Scientist: The target is bacterial dTDP-4-dehydrorhamnose 3,5-epimerase: MKEKEFGQDEGKKVVNNVILKTNIFDIKIHPLKKISDQRGMVMHMLRCDTSHFSKFGEVYFSTIKENATKAWKKHLFMTQNLAVPVGKIKLVCFDDRKNSFSYGLIDEIYLGIEHFYLVTVPPLIWYGFQGIGACESLIANCTDMPHDPNEVVRKSESDESIPYKWF

The starting binder is a nanobody: QVQLVETGGGLVQPGGSLRLSCTASGFTFSKYTMTWYRQAPGKQRELVAVINNNGRLTNYTDSVRGRFTISRDNTKNMVYLQMNSLKPEDTAVYYCNVVNNESWGQGTQVTVSS

Backbone model:
Amino acid sequence: MKEKEFGQDEGKKVVNNVILKTNIFDIKIHPLKKISDQRGMVMHMLRCDTSHFSKFGEVYFSTIKENATKAWKKHLFMTQNLAVPVGKIKLVCFDDRKNSFSYGLIDEIYLGIEHFYLVTVPPLIWYGFQGIGACESLIANCTDMPHDPNEVVRKSESDESIPYKWF
Amino acid sequence: QVQLVETGGGLVQPGGSLRLSCTASGFTFSKYTMTWYRQAPGKQRELVAVINNNGRLTNYTDSVRGRFTISRDNTKNMVYLQMNSLKPEDTAVYYCNVVNNESWGQGTQVTVSS
């Protein structure tokens, strides 16, 4: 298997993909496979035989237009596994869990076809995202429970209790 | 219109147990996720436990996982917090709430001290 199939800078990213550090201790980032031929590609996302899979809940897709922002949400129960097979987004996470090793910290994670990673966001983390590609982006979310709007807490994207400003 | 009345707090020794109760009114209780929060003096209010509308899903902040159990009775419009193996750091005023409600009850004081 050639290393350049796993990243943009095959020498650095292959060596450093396990050190794609997050500030928030329990957000996980895993590189994903893309297999191309002359007709298109297969993009792998989540397998039930990996250590980071727990259970299947739902798969759904979201789109976001260039420069649009969707923030802030916190799921009380649901784990999210996110990948961006089309376009590019900036995913932002904020940890306000008082007993967390990463209390008060923020992650900015770039996801897209050229940064094809699975990001696992545990419950109780604030998150939002912004479209930063030149086109509409497609976000896939594989969750460990069916989506339930009654378990989602929301704040305005300009809420000052979250120490992050969108541009 | 949402009213939340917390009871069951008290003084207890480390290692002890308490059961908190919350009576909720002014909304259709069985449709909503319910929460317990706590606030120690000089600290911000923090999430402790959460239970979904039918009681089948629960979640906890890590500091109480395995020691606290949230439950609900939709026939009585009540939510409970069973607190076992209490520690001095559990000392706080405990509040119940419905998800996304901005009003709070008076809470119930839990003090864990020798």
């Amino acid at each position: 298997m050639k290393e350049k199939e796993f990243g943009q800078d095959e020498g650095k990213k292959v060596v450093n993909n396990v050190i794609l550090k997050t500030n928030i201790f329990d957000i996980k980032i895993h590189p994903l496979k893309k297999i191309s031929d002359q007709r298109g590609m297969v993009m792998h996302m989540l397998r039930c035989d990996t250590s980071h899979f727990s259970k299947f809940g739902e798969v759904y897709f979201s789109t976001i237009k260039e420069n649009a922002t969707k923030a802030w949400k916190k799921h009380l129960f649901m784990t999210q596994n996110l990948a961006v097979p089309v376009g590019k987004i900036k995913l932002v996470c904020f940890d306000d869990r008082k007993n967390s090793f990463s209390y008060g910290l923020i992650d900015e994670i770039y996801l897209g076809i050229e940064h094809f990673y699975l990001v696992t966001v545990p419950p109780l983390i604030w998150y939002g995202f912004q479209g930063i590609g030149a086109c509409e982006s497609l976000i896939a979310n594989c969750t460990d429970m069916p989506h339930d709007p009654n378990e989602v807490v929301r704040k305005s994207e300009s809420d000052e209790s979250i120490p992050y400003k969108w541009f | 219109q949402v009213q939340l009345v917390e009871t069951g707090g008290g003084l207890v020794q480390p290692g002890g147990s308490l059961r908190l109760s919350c009576t909720a009114s002014g909304f259709t209780f069985s449709k909503y996720t319910m929460t317990w929060y706590r606030q120690a003096p000089g600290k911000q209010r923090e999430l402790v436990a959460v239970i979904n509308n039918n009681g089948r899903l629960t979640n906890y902040t890590d500091s109480v996982r395995g020691r606290f159990t949230i439950s609900r009775d939709n026939t009585k419009n009540m939510v409970y917090l069973q607190m076992n193996s209490l520690k001095p750091e559990d000392t706080a005023v405990y509040y119940c709430n419905v998800v996304n409600n901005e009003s709070w009850g008076q809470g119930t004081q839990v003090t864990v001290s020798s």

Numbering each chain sequentially, where do they meet?

Colleague: Mostly at target loops. Binder T33, V50, N52, L57 and N59 surround target F77, while binder N59, T33 and N100 hydrogen-bond to the target backbone at L76, N150 and V152, respectively. The framework reaches target K98, N99 and L124. All structures and outcomes here are computed predictions, not measurements.

Scientist: The first round is N52V/V99L. Binder N52 rests on target F77, and binder V99 grazes target L76, N150, V152 and V153. Does the variant gain or lose affinity?

Colleague: It loses a great deal of predicted affinity, and no reliable pose emerges. Either mutation could be responsible. The starting design remains our template, the best so far.

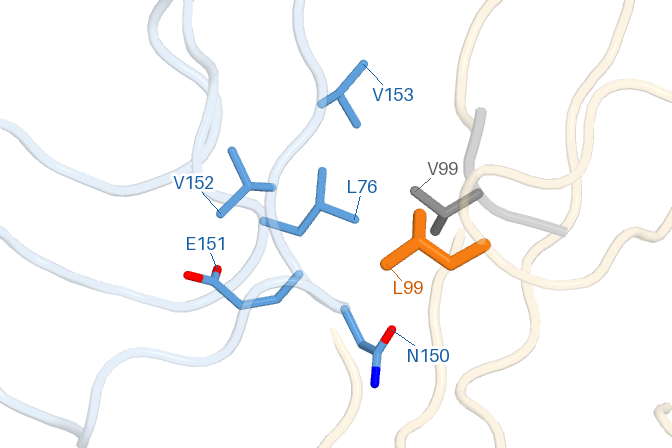
V99L near target L76, N150 and V153, with the old side chain gray, the new one orange and target residues blue. Throughout, dashed lines are the polar contacts of just the one model drawn; the text follows the consensus of the predictions, so the two can differ.

Scientist: Binder L57 contacts target F77 and M145, and binder T58 brushes that phenylalanine. Would L57K/T58D improve our hit?

Colleague: No, it is a severe predicted setback, with no dependable placement. Two new charges beside a hydrophobic patch may be costly.

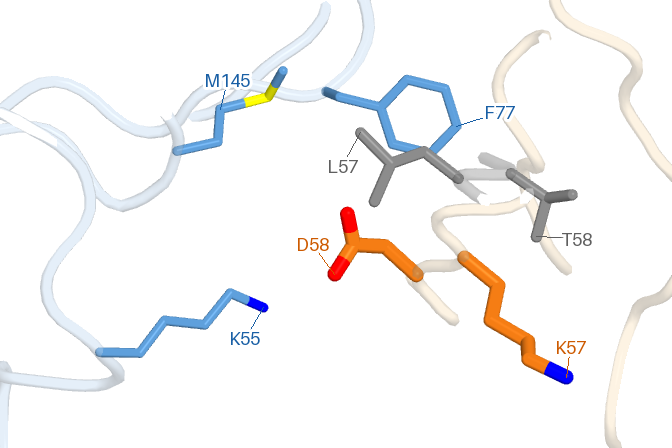
L57K/T58D beside target K55, F77 and M145.

Scientist: T33G/T58D repeats the aspartate and changes binder T33, which touches target F77 and bonds to target N150. What is the net effect?

Colleague: A large loss in computed binding, with the pose uncertain. Glycine removes the hydrogen-bonding hydroxyl, though the recurring T58D could also be at fault.

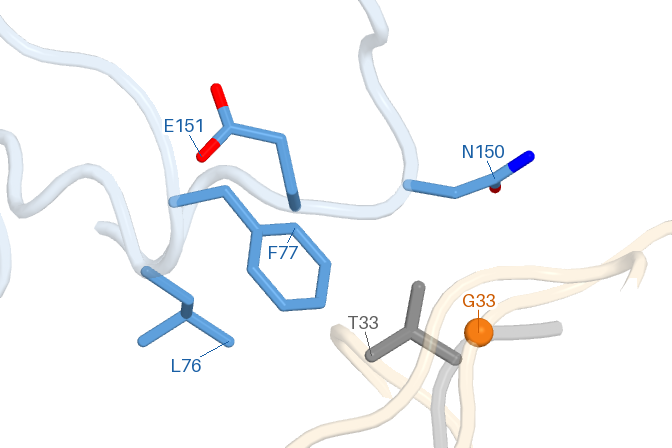
T33G near target L76, F77 and N150.

Scientist: Binder Y32 skims target N150, and binder N52 meets target F77. Is binding preserved, improved or reduced following Y32W/N52Q?

Colleague: Roughly preserved in the prediction, so the template stays. Binder W32 lies against target N150, and Q52 keeps target F77. Binder K31 and N100 gain hydrogen bonds to target N150 and R154, respectively, and binder T33 meets target E151, yet these additions bring no clear benefit.

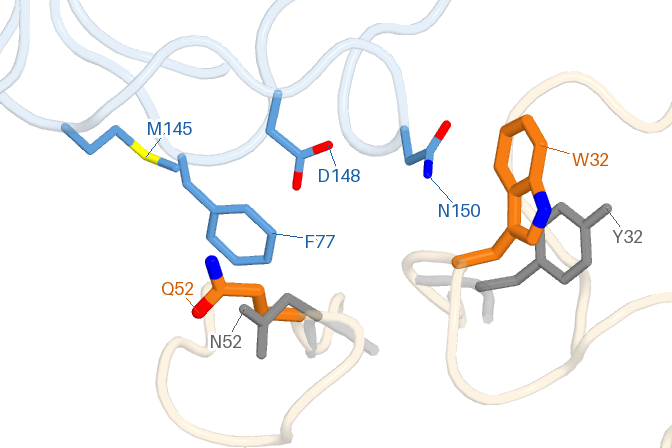
Y32W/N52Q with target F77, M145, D148 and N150.

Scientist: Binder I51 just reaches target F77, which binder N52 contacts more fully. True or false: I51E/N52G would boost affinity.

Colleague: False; predicted affinity drops steeply, and the binder has no clear position. Glycine gives up a contacting side chain, and glutamate may disturb a position that usually faces the nanobody's core.

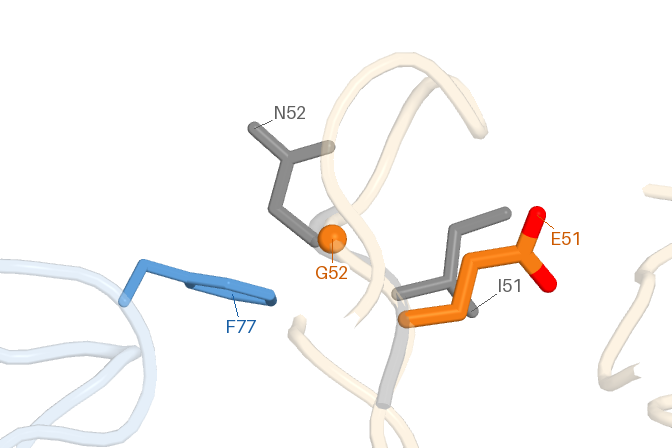
I51E/N52G beside target F77.

Scientist: Binder L57 lies against target F77 and M145, while binder V99 only grazes target L76, N150, V152 and V153. How would you characterise L57R/V99I?

Colleague: Improved binding is predicted, and this becomes the template. Binder I99 fits against target L76, E151 and V153, and binder K31's backbone bonds to target N150. Binder R57 keeps leucine's contacts, though near the like charge of target K55. Isoleucine's fuller packing plausibly helps, but neither mutation is tested alone.

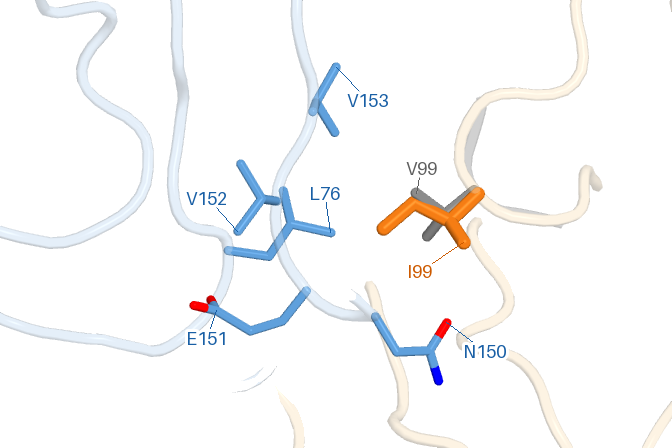
V99I among target L76, E151 and V153.

Scientist: R57S/N100L replaces that arginine on target F77 and M145, plus the asparagine bonded to target V152. Is affinity gained or lost?

Colleague: Much is lost in the model, which cannot place the binder reliably. Serine may be too short for the patch, and leucine's side chain cannot hydrogen-bond.

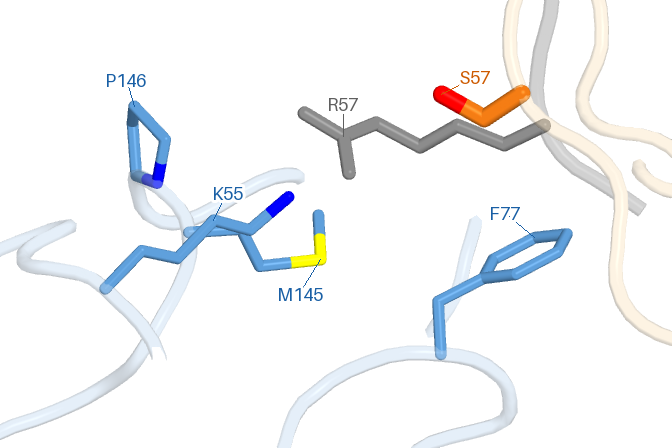
R57S near target K55, F77 and M145.

Scientist: Binder T33 and N100 bond to the target backbone at N150 and V152. Would swapping to T33L/N100V be an improvement?

Colleague: No, a major predicted setback, without a credible pose. Both side chains lose their polar groups, probably sacrificing those bonds.

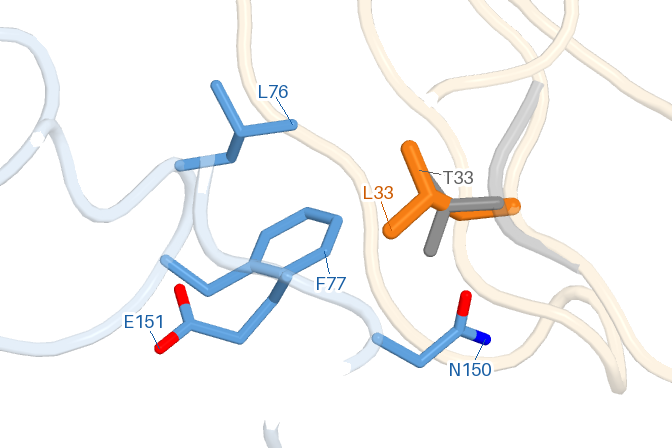
T33L laid onto the earlier design's pose, near target L76, F77 and N150.

Scientist: T33P/R57I alters the threonine bonded to target N150 and the arginine on target F77 and M145. What is the net effect?

Colleague: Essentially none on predicted binding, so the template stays. The pose changes, however: binder P33 meets target F25, and binder I57 meets target F25, D26 and K28. That says little about whether they suit the original arrangement.

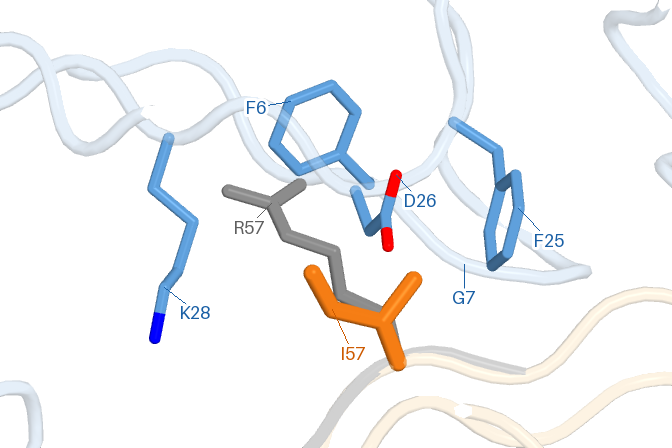
R57I near target F25, D26 and K28, with the old binder laid onto the new pose.

Scientist: Binder T33 bonds to target N150, and binder N52 leans on target F77. Is binding preserved, improved or reduced with T33H/N52Y?

Colleague: Greatly reduced, by prediction, with no trustworthy complex. Two rings may crowd a space that accommodates small side chains.

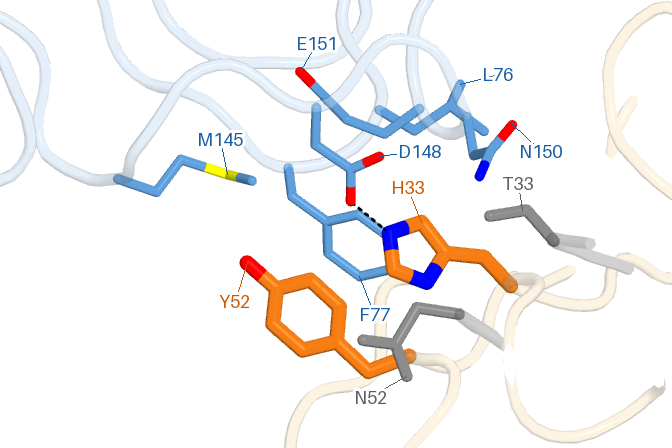
T33H/N52Y around target F77, M145 and N150.

Scientist: Binder Y32 brushes target N150, while binder N59 touches target F77 and bonds to target L76's backbone. True or false: Y32N/N59F raises affinity.

Colleague: False; expected affinity falls sharply, and the pose is unresolved. Phenylalanine cannot replace asparagine's hydrogen bond, which may explain part of it.

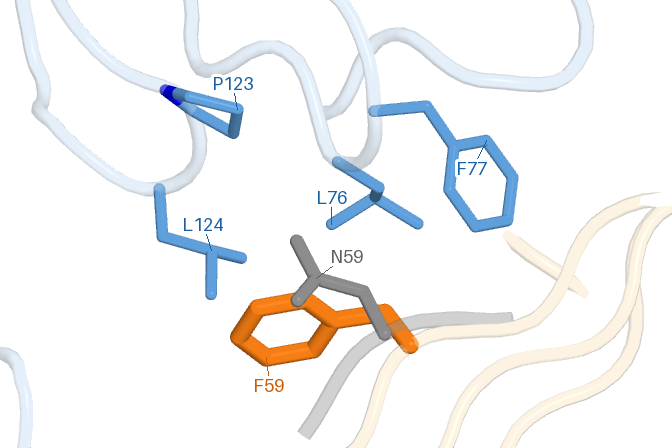
N59F near target L76, F77, P123 and L124.

Scientist: Binder K31 bonds through its backbone to target N150, and binder T35 has no consistent contact. Characterise the outcome of K31D/T35I.

Colleague: Modelled binding improves, and both mutations enter the template. Binder D31 retains the backbone bond, I35 reaches target L76, and binder L47 regains contact with target L124. Added hydrophobic contact is a likely contributor, although the charge reversal may matter too.

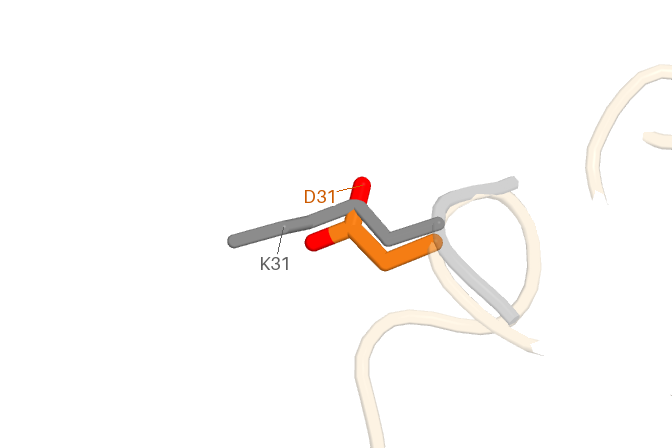
K31D, with no target residue close enough to be drawn.

Scientist: Y32S/R57P replaces the tyrosine skimming target N150 and the arginine against target F77 and M145. Does it gain or lose affinity?

Colleague: It loses heavily in the prediction, leaving no convincing pose. Proline may distort the binder's CDR2 loop, but serine's share is unknown.

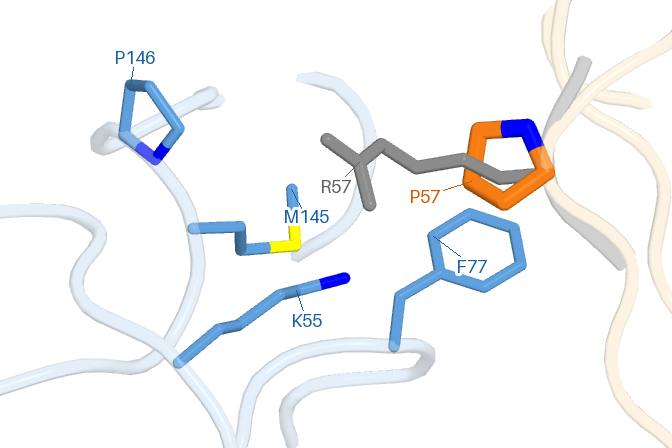
R57P beside target F77, M145 and P146.

Scientist: Binder D31 and T33 both hydrogen-bond with target N150. Would D31E/T33Y improve on the template?

Colleague: No, predicted binding is far weaker and the placement unreliable. Glutamate could still make a backbone bond, so bulky tyrosine is the likelier cause.

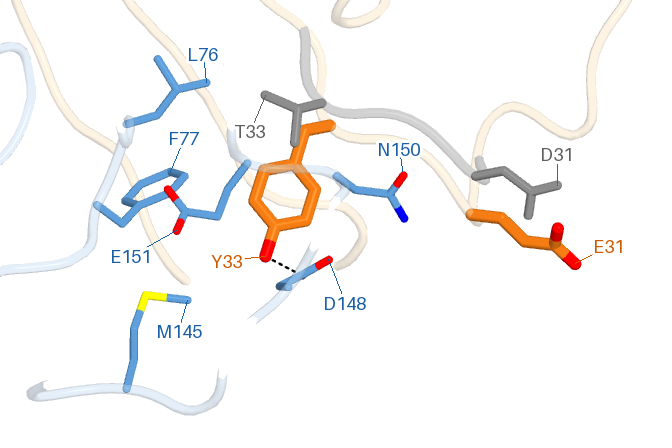
D31E/T33Y with target F77, D148 and N150.

Scientist: Binder N52 sits against target F77, which binder T58 scarcely reaches. What is the net effect of N52L/T58V?

Colleague: A large net loss in computed binding. Both replacements touch target F77 much as before, while binder R57 loses target M145. That small change does not readily explain so large a drop.

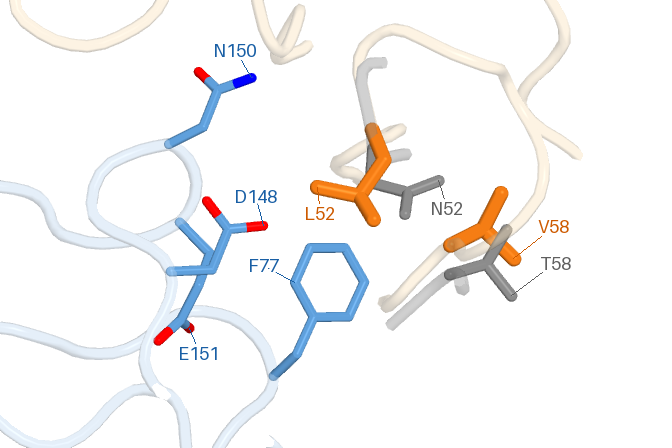
N52L/T58V near target F77, D148 and N150.

Scientist: Y32I/R57F again changes the light contact with target N150 and the side chain on target F77 and M145. Is binding preserved, improved or reduced?

Colleague: Strongly reduced in the model, with no settled pose. Phenylalanine might seem suited to that patch, and the contacts offer no explanation.

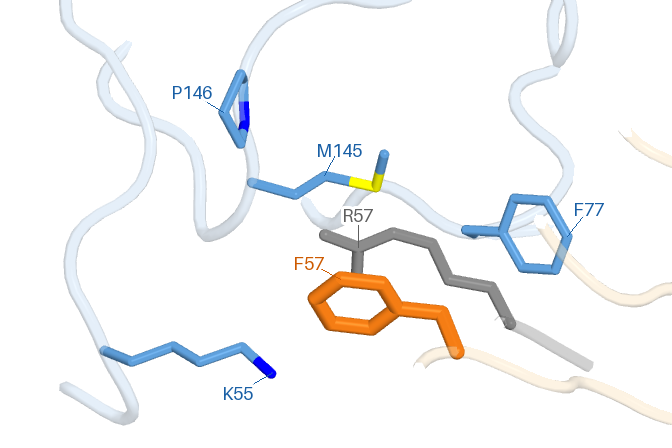
R57F beside target K55, F77 and M145.

Scientist: Binder Y32 grazes target N150, and binder R56 makes no lasting contact. True or false: Y32R/R56S would boost affinity.

Colleague: True, predicted affinity goes up, making this the template. Binder R32 still only grazes target N150, binder S56 has no steady partner, and binder N100 loses a bond to target R154's backbone. The contacts do not explain the gain.

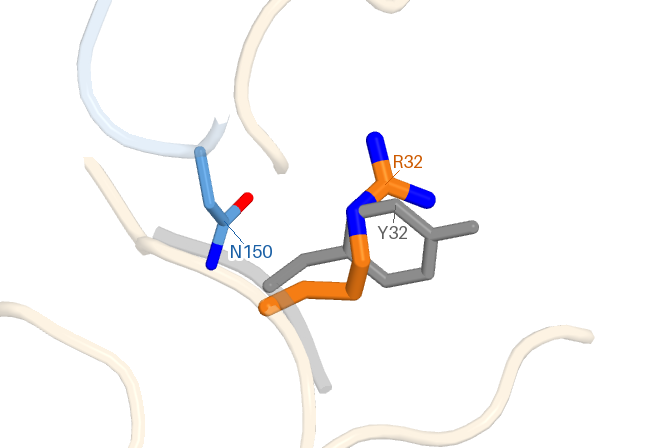
Y32R beside target N150.

Scientist: I35T/R57L restores two starting residues, where binder I35 touches target L76 and binder R57 touches target F77 and M145. How does it fare?

Colleague: Predicted binding is impaired, so the template stays. Binder T35 loses target L76, and binder L47 loses target L124. Binder L57 keeps arginine's packing partners without the like charge, which points toward I35T as the cost without isolating it.

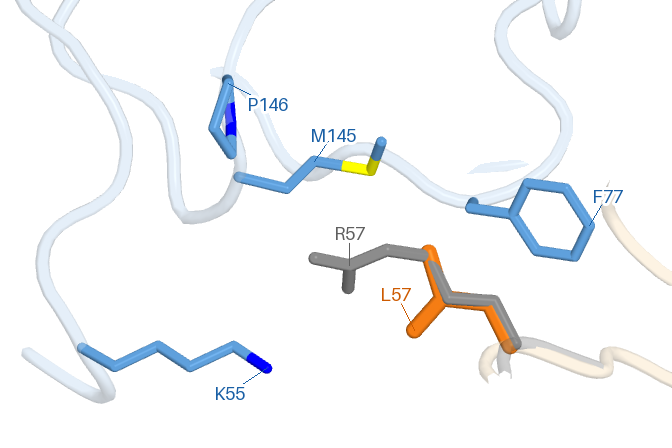
R57L near target K55, F77 and M145.

Scientist: Which design comes out best overall?

Colleague: The one carrying K31D/Y32R/T35I/R56S/L57R/V99I: QVQLVETGGGLVQPGGSLRLSCTASGFTFSDRTMIWYRQAPGKQRELVAVINNNGSRTNYTDSVRGRFTISRDNTKNMVYLQMNSLKPEDTAVYYCNVINNESWGQGTQVTVSS

It is predicted to bind far better than the start, with moderate confidence in its interface.

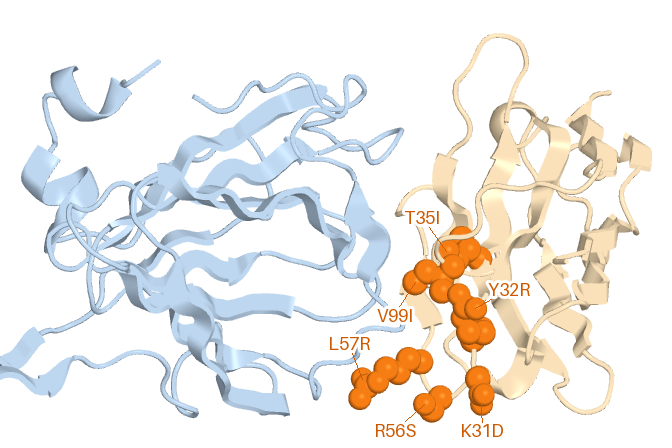
The final complex, with the target pale blue, the binder pale orange and side chains that differ from the start as orange spheres.

Scientist: So what does this target want from a binder?

Colleague: The predictions favor close packing around target L76 and F77. Aliphatic side chains at binder positions 35, 50 and 99 cover the leucine, while binder V50, N52, R57 and N59 surround the phenylalanine. Arginine's long chain, like leucine, also reaches target M145, and binder L47 adds contact with target L124.

They also favor small polar side chains that bond to the target backbone: binder T33 to target N150, N59 to target L76, and N100 to target V152. An amide seems to suit binder position 52. Binder D31, R32 and S56 come with improved designs, though their individual roles are unclear.

The predictions disfavor variants with glycine or bulky residues at binder position 33, glycine or hydrophobic residues at 52, aspartate at 58, or nonpolar residues at 59 and 100. Variants with lysine, serine, proline or phenylalanine at 57 also fare poorly. Because every mutation comes paired with another, these preferences remain inferences.